Q: The target is PRTRC system protein B from Acidithiobacillus: MEINLEMGNSHKEWELSSAFLLYKHRDEAFITVNRVRQIGEDMEIGPGKPISLQKIRSMVNKESESVFIDDKVLYSDQQKIIWWLPAQPARTIFFNTRDPELNGPVRCAHPALVFRLSLSPSDNPLAVCAIKGNMRPTPETSLFYAPYFNIWKSTVVCHGNADIPGKSPERADLENWENTFFNSAFSHPNHDGVVKQGALAFWKKRQHAKSRKFPESALVKTHFDLQKWADTAQER

The starting design is an 82-residue minibinder: VSEPIRRLMERLRILVRPKANPDGTLRVRVRVNVLDDDGNIVDIKISEVTVPTGGAKTLFILLHLPIDDDNELPVLLMFKRR

Predicted starting complex, target first:
């Protein structure tokens, strides 16, 4: 005898009308719009047709009385957005230093990160920390300095005169902020102590790293857990 | 479409399970079964979110599913209130 203990009316209130699949392979993306069909309590996503990101953005913008939720978002209000980015086993960042041993692209593993974006006007609205492991962080998750050149002791990212990224249908366009951060030209450490070895020495070694897992033992712990960091006001 | 993307499209079976809760939230789970050449499931990826619905008539829910070191599948779901 089989017992269905989760028999509810959830499918009667909300209909899944469309699904968009954003297939990503490294730097290449391909997007489809897909029909769906119900199979028991599940909806199976069927074959799709190509669609552009611009057309999806237009559809979202035209939908009245709608809400957009991105699962990467940990917290959002009118003052700030906090989200996370899982560990990247292979991502390229760029160095432009005076040290001849560290210049150009470095493709290697990166830790999981948390981002905090102030929605108030600011020269430096972004803060970034690292976490250990590769799981969605909780309020109690300990934060480490993001192991990059452009991080101040406050965890705030130094943008200099960088332009603020444009927005997208899903609010602040989190991917644009991530890309702006990673595509910075790293010239010198703002705070060399973001990693135990020192940021410059650490990244010289990373040029030849082959592991697809970031060496988390190199991370330096901050005074923050995620909750305390989220409550921190972003200065000017 | 490149060969890596074509292979990715062919190997993924995507299932969505919505569940409306009495407190007015919607729980949405996305399961991606990763298949080998014989159609056998060799990996399962799951992402889940519970969202407040409020008075909205349309929900756009973006879930991010890492597949492997080189591949990711963000899934954008459009729900309409019946």
């Amino acid at each position: 005898m089989e017992i269905n203990l989760e028999m509810g009316n959830s499918h009667k209130e909300w209909e899944l009308s469309s699904a968009f699949l954003l297939y990503k392979h490294r730097d290449e993306a391909f997007i489809t719009v897909n029909r769906v069909r119900q199979i028991g309590e599940d909806m199976e996503i069927g074959p799709g047709k190509p669609i552009s990101l611009q057309k999806i953005r237009s559809m979202v913008n035209k939908e009245s009385e709608s809400v957009f939720i991105d699962d990467k978002v940990l917290y959002s209000d009118q003052q700030k957005i906090i989200w996370w980015l899982p560990a990247q086993p292979a991502r390229t960042i760029f160095f432009n230093t005076r040290d001849p041993e560290l210049n150009g692209p470095v493709r290697c593993a990166h830790p999981a990160l948390v981002f905090r974006l102030s929605l108030s006007p600011s020269d430096n609205p972004l803060a970034v920390c690292a976490i250990k492991g590769n799981m969605r962080p909780t309020p109690e998750t300990s934060l480490f300095y993001a192991p990059y050149f452009n991080i101040w002791k406050s965890t705030v990212v130094c943008h200099g005169n960088a332009d603020i990224p444009g927005k997208s249908p899903e609010r602040a366009d989190l991917e644009n902020w991530e890309n702006t951060f990673f595509n910075s030209a790293f010239s010198h450490p703002n705070h060399d102590g973001v990693v135990k070895q020192g940021a410059l020495a650490f990244w010289k070694k990373r040029q030849h790293a082959k592991s697809r897992k970031f060496p988390e033992s190199a991370l330096v712990k901050t005074h923050f857990d995620l909750q305390k960091w989220a409550d921190t006001a972003q200065e000017r | 479409v490149s060969e890596p993307i074509r292979r990715l499209m062919e190997r993924l079976r995507i299932l969505v399970r919505p569940k409306a809760n009495p407190d007015g939230t919607l729980r949405v789970r996305v399961r991606v079964n990763v298949l080998d050449d014989d159609g056998n499931i060799v990996d399962i990826k799951i992402s889940e979110v519970t969202v407040p619905t409020g008075g909205a008539k349309t929900l756009f829910i973006l879930l991010h599913l890492p597949i492997d070191d080189d591949n990711e599948l963000p899934v954008l779901l459009m729900f309409k209130r019946r």

How does it sit?

A: Every structure and binding effect here is a computational judgment from a model of the complex, not a measurement. The binder's first, fourth and fifth strands pair with target strands, while its helix rests against target Tyr23, His25 and Phe30. Each round alters the best binder so far, the parent.

Q: What does Leu63→Phe do? The leucine only grazes target Asp71.

A: It is predicted to be neutral. Phenylalanine also just brushes Asp71, so the larger side chain probably finds little to grip.

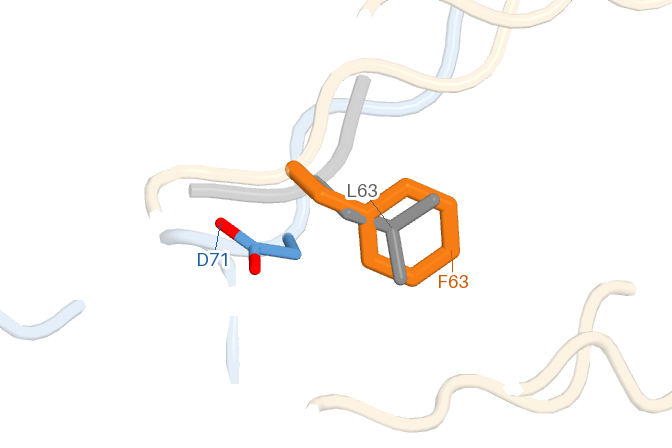
Leu63→Phe beside target Asp71, with the old side chain gray, the new one orange and target residues blue. These views use one predicted model apiece and draw its polar contacts as dashes; the discussion ignores those that don't recur across predictions.

Q: And Arg17→Glu with Phe79→Tyr? The arginine forms salt bridges with target Glu41 and Asp42; the phenylalanine lies against target Trp14 and Leu16.

A: Binding is expected to stay similar. Glu17 faces a like charge in Asp42, while Tyr79 keeps the ring's contacts and adds target Glu15. New salt bridges elsewhere, including binder Arg31 to Asp42, may compensate.

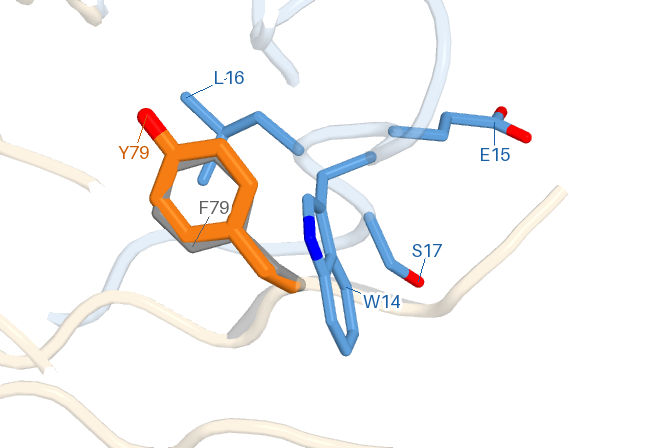
Phe79→Tyr with target Trp14, Glu15, Leu16 and Ser17.

Q: What about Leu8→Ala, against target Tyr23, together with Arg17→Lys at that acidic pair?

A: Little change is predicted. Ala8 still reaches Tyr23, and Lys17 scarcely meets either acid, suggesting those salt bridges are dispensable.

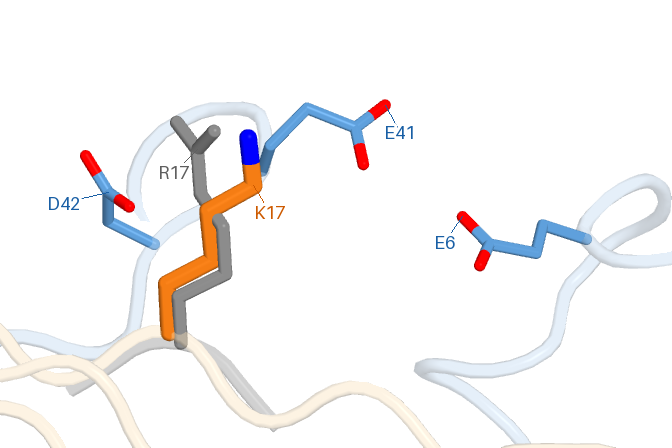
Arg17→Lys with target Glu6, Glu41 and Asp42.

Q: Binder Gly55 sits in a loop without lasting target contact. What comes of Gly55→Pro?

A: It is predicted to be neutral. Proline makes no lasting contact either, and the loop apparently tolerates its rigidity.

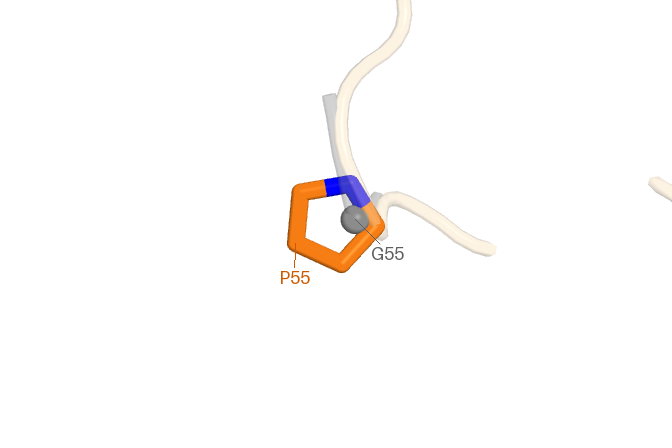
Gly55→Pro, with the old binder overlaid on the new pose.

Q: And Thr58→Val? This fourth-strand threonine hydrogen-bonds to target Glu63, touches Ser66 and pairs with the backbone of Glu65 and Val67.

A: It is expected to neither help nor hurt. Valine loses the bonds to Glu63 and Glu65 but keeps the packing and the Val67 pairing, so its similar branched shape may suffice.

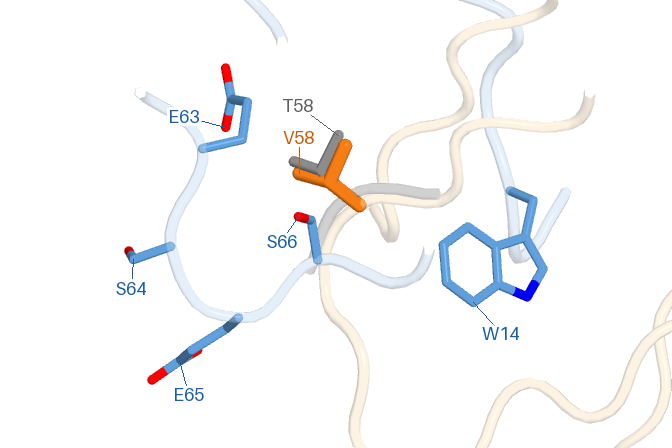
Thr58→Val with target Trp14 and Glu63 through Ser66.

Q: What of Ala56→Ile, where the loop leans on target Val67?

A: Predicted binding hardly moves. Isoleucine also reaches target Trp14, but contacts lost elsewhere, including those with target Arg26, may offset that.

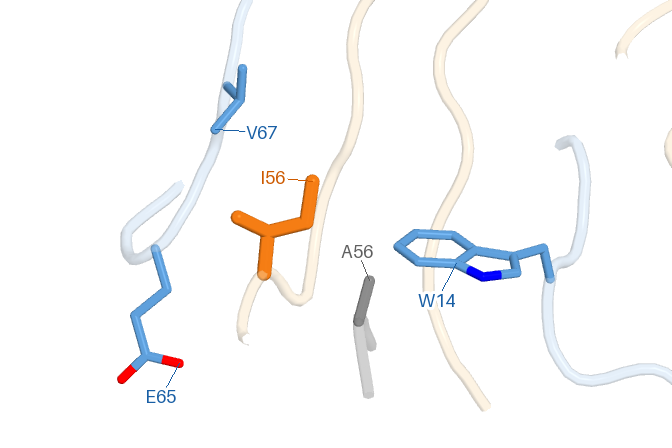
Ala56→Ile with target Trp14, Glu65 and Val67.

Q: And Arg81→Met? The arginine forms a salt bridge with target Glu13 and rests on Trp14.

A: This is predicted to be neutral. Methionine lies along target Lys12, Glu13 and Trp14, perhaps replacing charge attraction with packing.

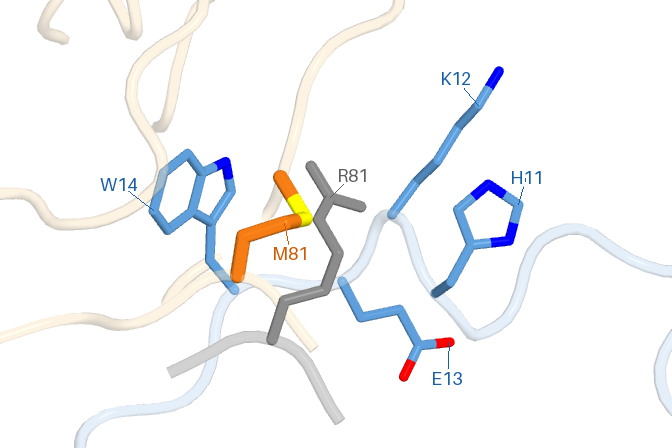
Arg81→Met with target His11 through Trp14.

Q: Next door, binder Lys80 pairs with the backbone of target Glu15, touches Ser17 and forms a salt bridge with Glu63. How does Lys80→Arg fare?

A: It is predicted to boost binding and is the first substitution carried forward. Arginine keeps the same partners. Its broader charged group may engage Glu63 better, though the contacts show no clear cause.

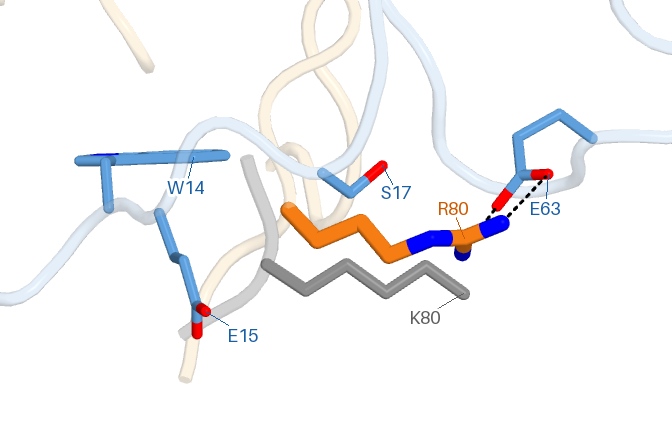
Lys80→Arg with target Trp14, Glu15, Ser17 and Glu63.

Q: What about Pro74→Tyr in the fifth strand? The proline touches target Leu22 and shares a backbone hydrogen bond with it.

A: It is expected to help, and joins the parent. Tyrosine keeps both interactions, while binder Leu12 and Ile14 gain contacts with target Tyr23 and Leu21, respectively. The aromatic ring may cover Leu22 better, or the strand may settle more easily.

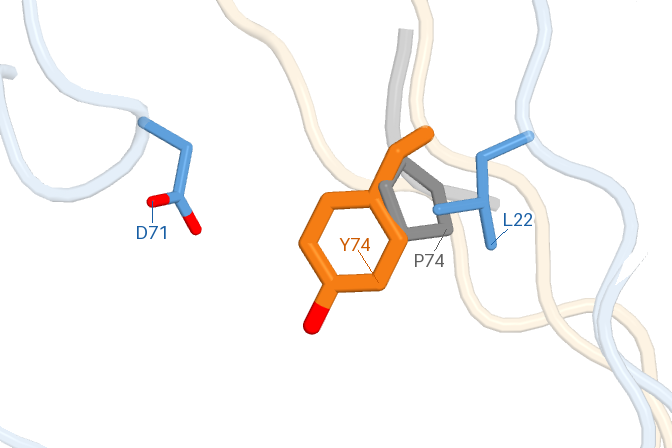
Pro74→Tyr with target Leu22 and Asp71.

Q: And Tyr74→Lys, at that same contact with target Leu22?

A: It is predicted to be deleterious, so tyrosine stays. Lysine retains the backbone bond and still touches Leu22, but a flexible, charged chain probably suits that nonpolar neighbor less well. Merely avoiding proline seems insufficient.

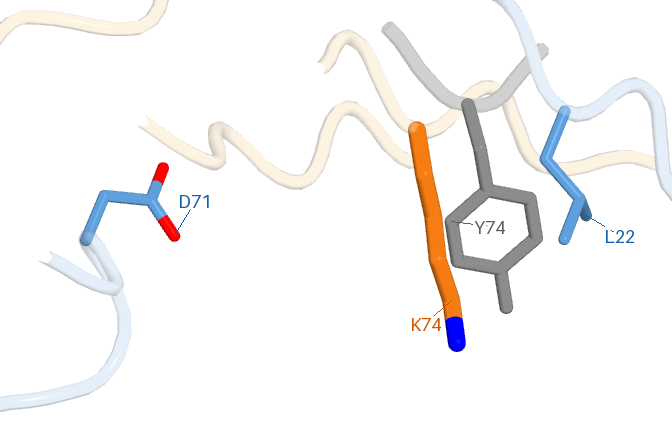
Tyr74→Lys with target Leu22 and Asp71.

Q: What happens with Lys57→Met plus Glu72→Phe? The lysine touches target Glu65 and the glutamate forms a salt bridge with target Lys24, each also pairing through the backbone.

A: Together they are expected to hurt, and the parent stands. Both backbone bonds survive and Met57 still touches Glu65, but Phe72 trades the salt bridge for contact with target Pro86. Losing that charge pair may be the cost, though neither substitution is isolated.

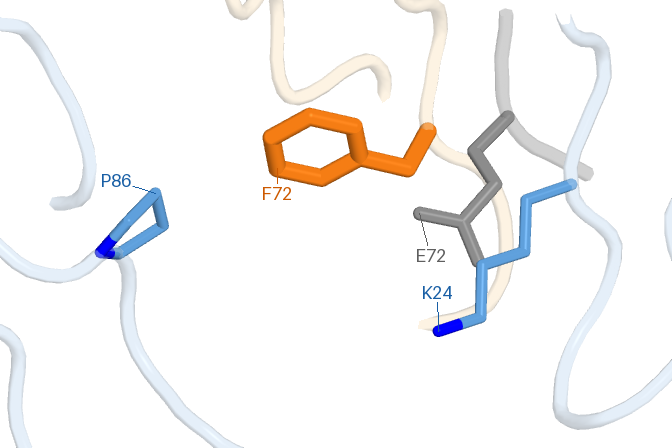
Glu72→Phe with target Lys24 and Pro86.

Q: And Pro52→Arg with Leu63→Phe? The third-strand proline lies against target Ser76 and Asp77; the leucine now skims target Asp71 and Arg136.

A: The pair is predicted to be beneficial, and both enter the parent. Arg52 makes a backbone hydrogen bond with target Ser76 and touches Asp77 and Gln78, while Phe63 remains peripheral. Arginine supplies the backbone NH that proline lacks, which may extend strand pairing. Leu63→Phe alone looks neutral in the first round, pointing toward Arg52, although that comparison uses a different parent.

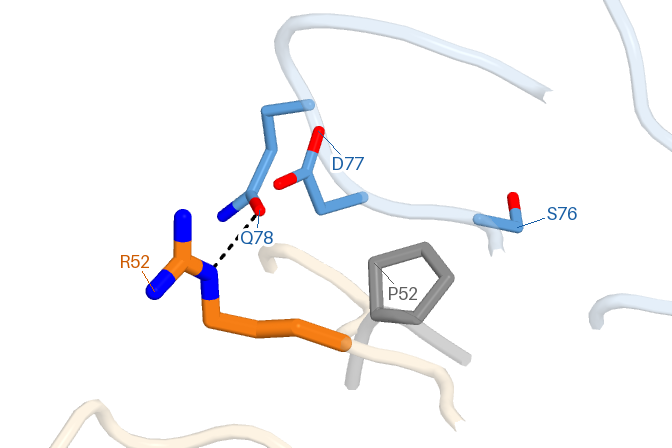
Pro52→Arg with target Ser76, Asp77 and Gln78.

Q: What does Phe79→Leu do, where the ring meets target Trp14 and Leu16?

A: It is predicted to be neutral, leaving the parent unchanged. Leucine reaches both residues, so an aromatic ring seems unnecessary.

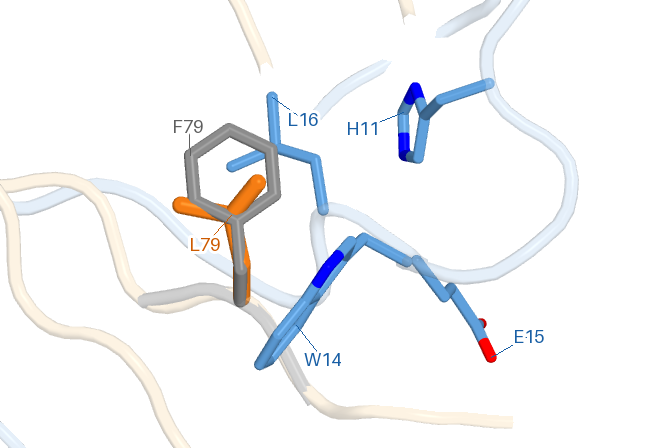
Phe79→Leu with target His11, Trp14, Glu15 and Leu16.

Q: And Arg82→Asn? This terminal arginine pairs with the backbone of target Glu13.

A: No real change is expected, so it is not kept. Asparagine preserves that bond and adds one to the backbone of target Lys12, which may count for little at a chain end.

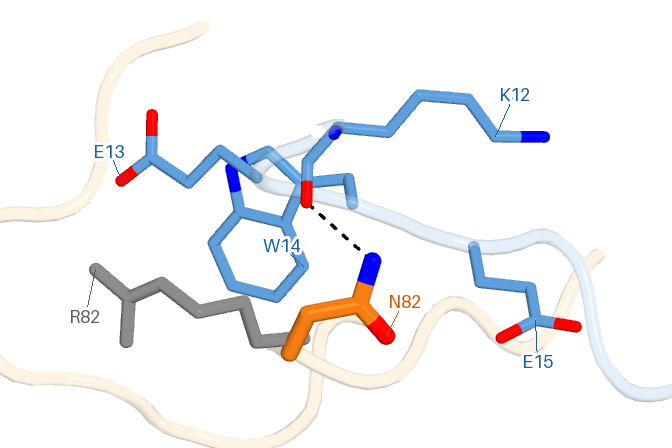
Arg82→Asn with target Lys12 through Glu15.

Q: How about Gly55→Arg? In this parent the glycine just brushes target Glu65.

A: Predicted binding is about the same, and glycine stays. Arginine also makes only glancing contact, apparently forming no useful charge pair.

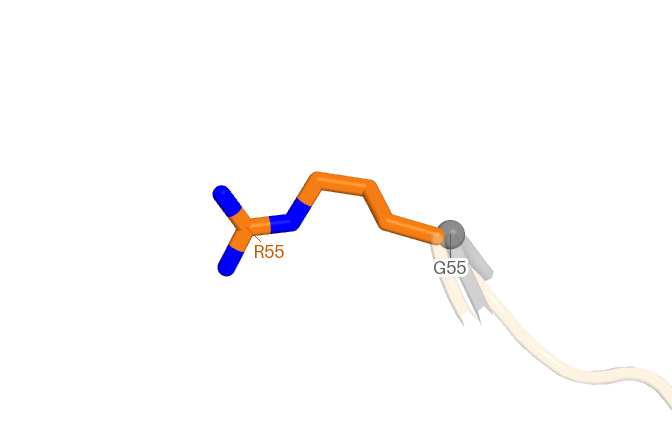
Gly55→Arg, with no target residue near enough to draw.

Q: Which design comes out best overall?

A: The one carrying Pro52→Arg, Leu63→Phe, Pro74→Tyr and Lys80→Arg. Its interface is confidently modelled, and it is predicted to bind far better than the start: VSEPIRRLMERLRILVRPKANPDGTLRVRVRVNVLDDDGNIVDIKISEVTVRTGGAKTLFILFHLPIDDDNELYVLLMFRRR

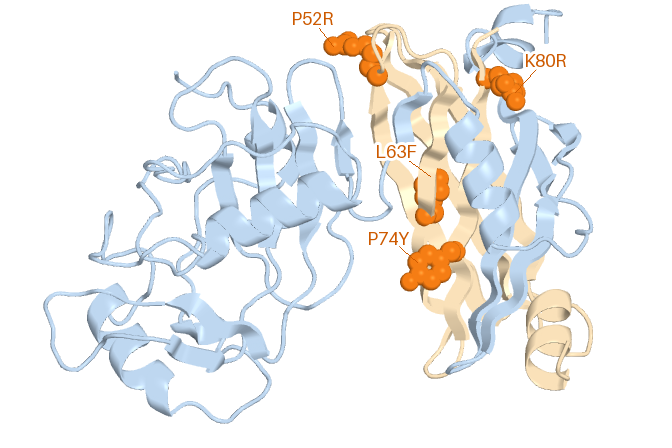
The final complex, with the target pale blue, the binder pale orange and side chains differing from the start as orange spheres.

Q: What does this target want from a binder?

A: The predictions favor backbone strand pairing lined with nonpolar side chains. Binder Ile14, Val16, Phe60, Leu62 and Leu76 supply both in the model, though no round varies them. Tyrosine is preferred over proline or lysine at binder position 74, against target Leu22, and arginine over lysine at 80, near target Glu63. Binder position 52 probably benefits from a residue able to pair with target Ser76, as arginine does.

Binder position 79 accepts phenylalanine, leucine or, in a paired substitution, tyrosine, while 17, 55, 56, 58, 63, 81 and 82 tolerate the changes tried without evident gain of their own. The predictions argue against proline where the third and fifth strands pair with the target, and against replacing binder Lys57 and Glu72 together with nonpolar residues, since each faces an opposite charge.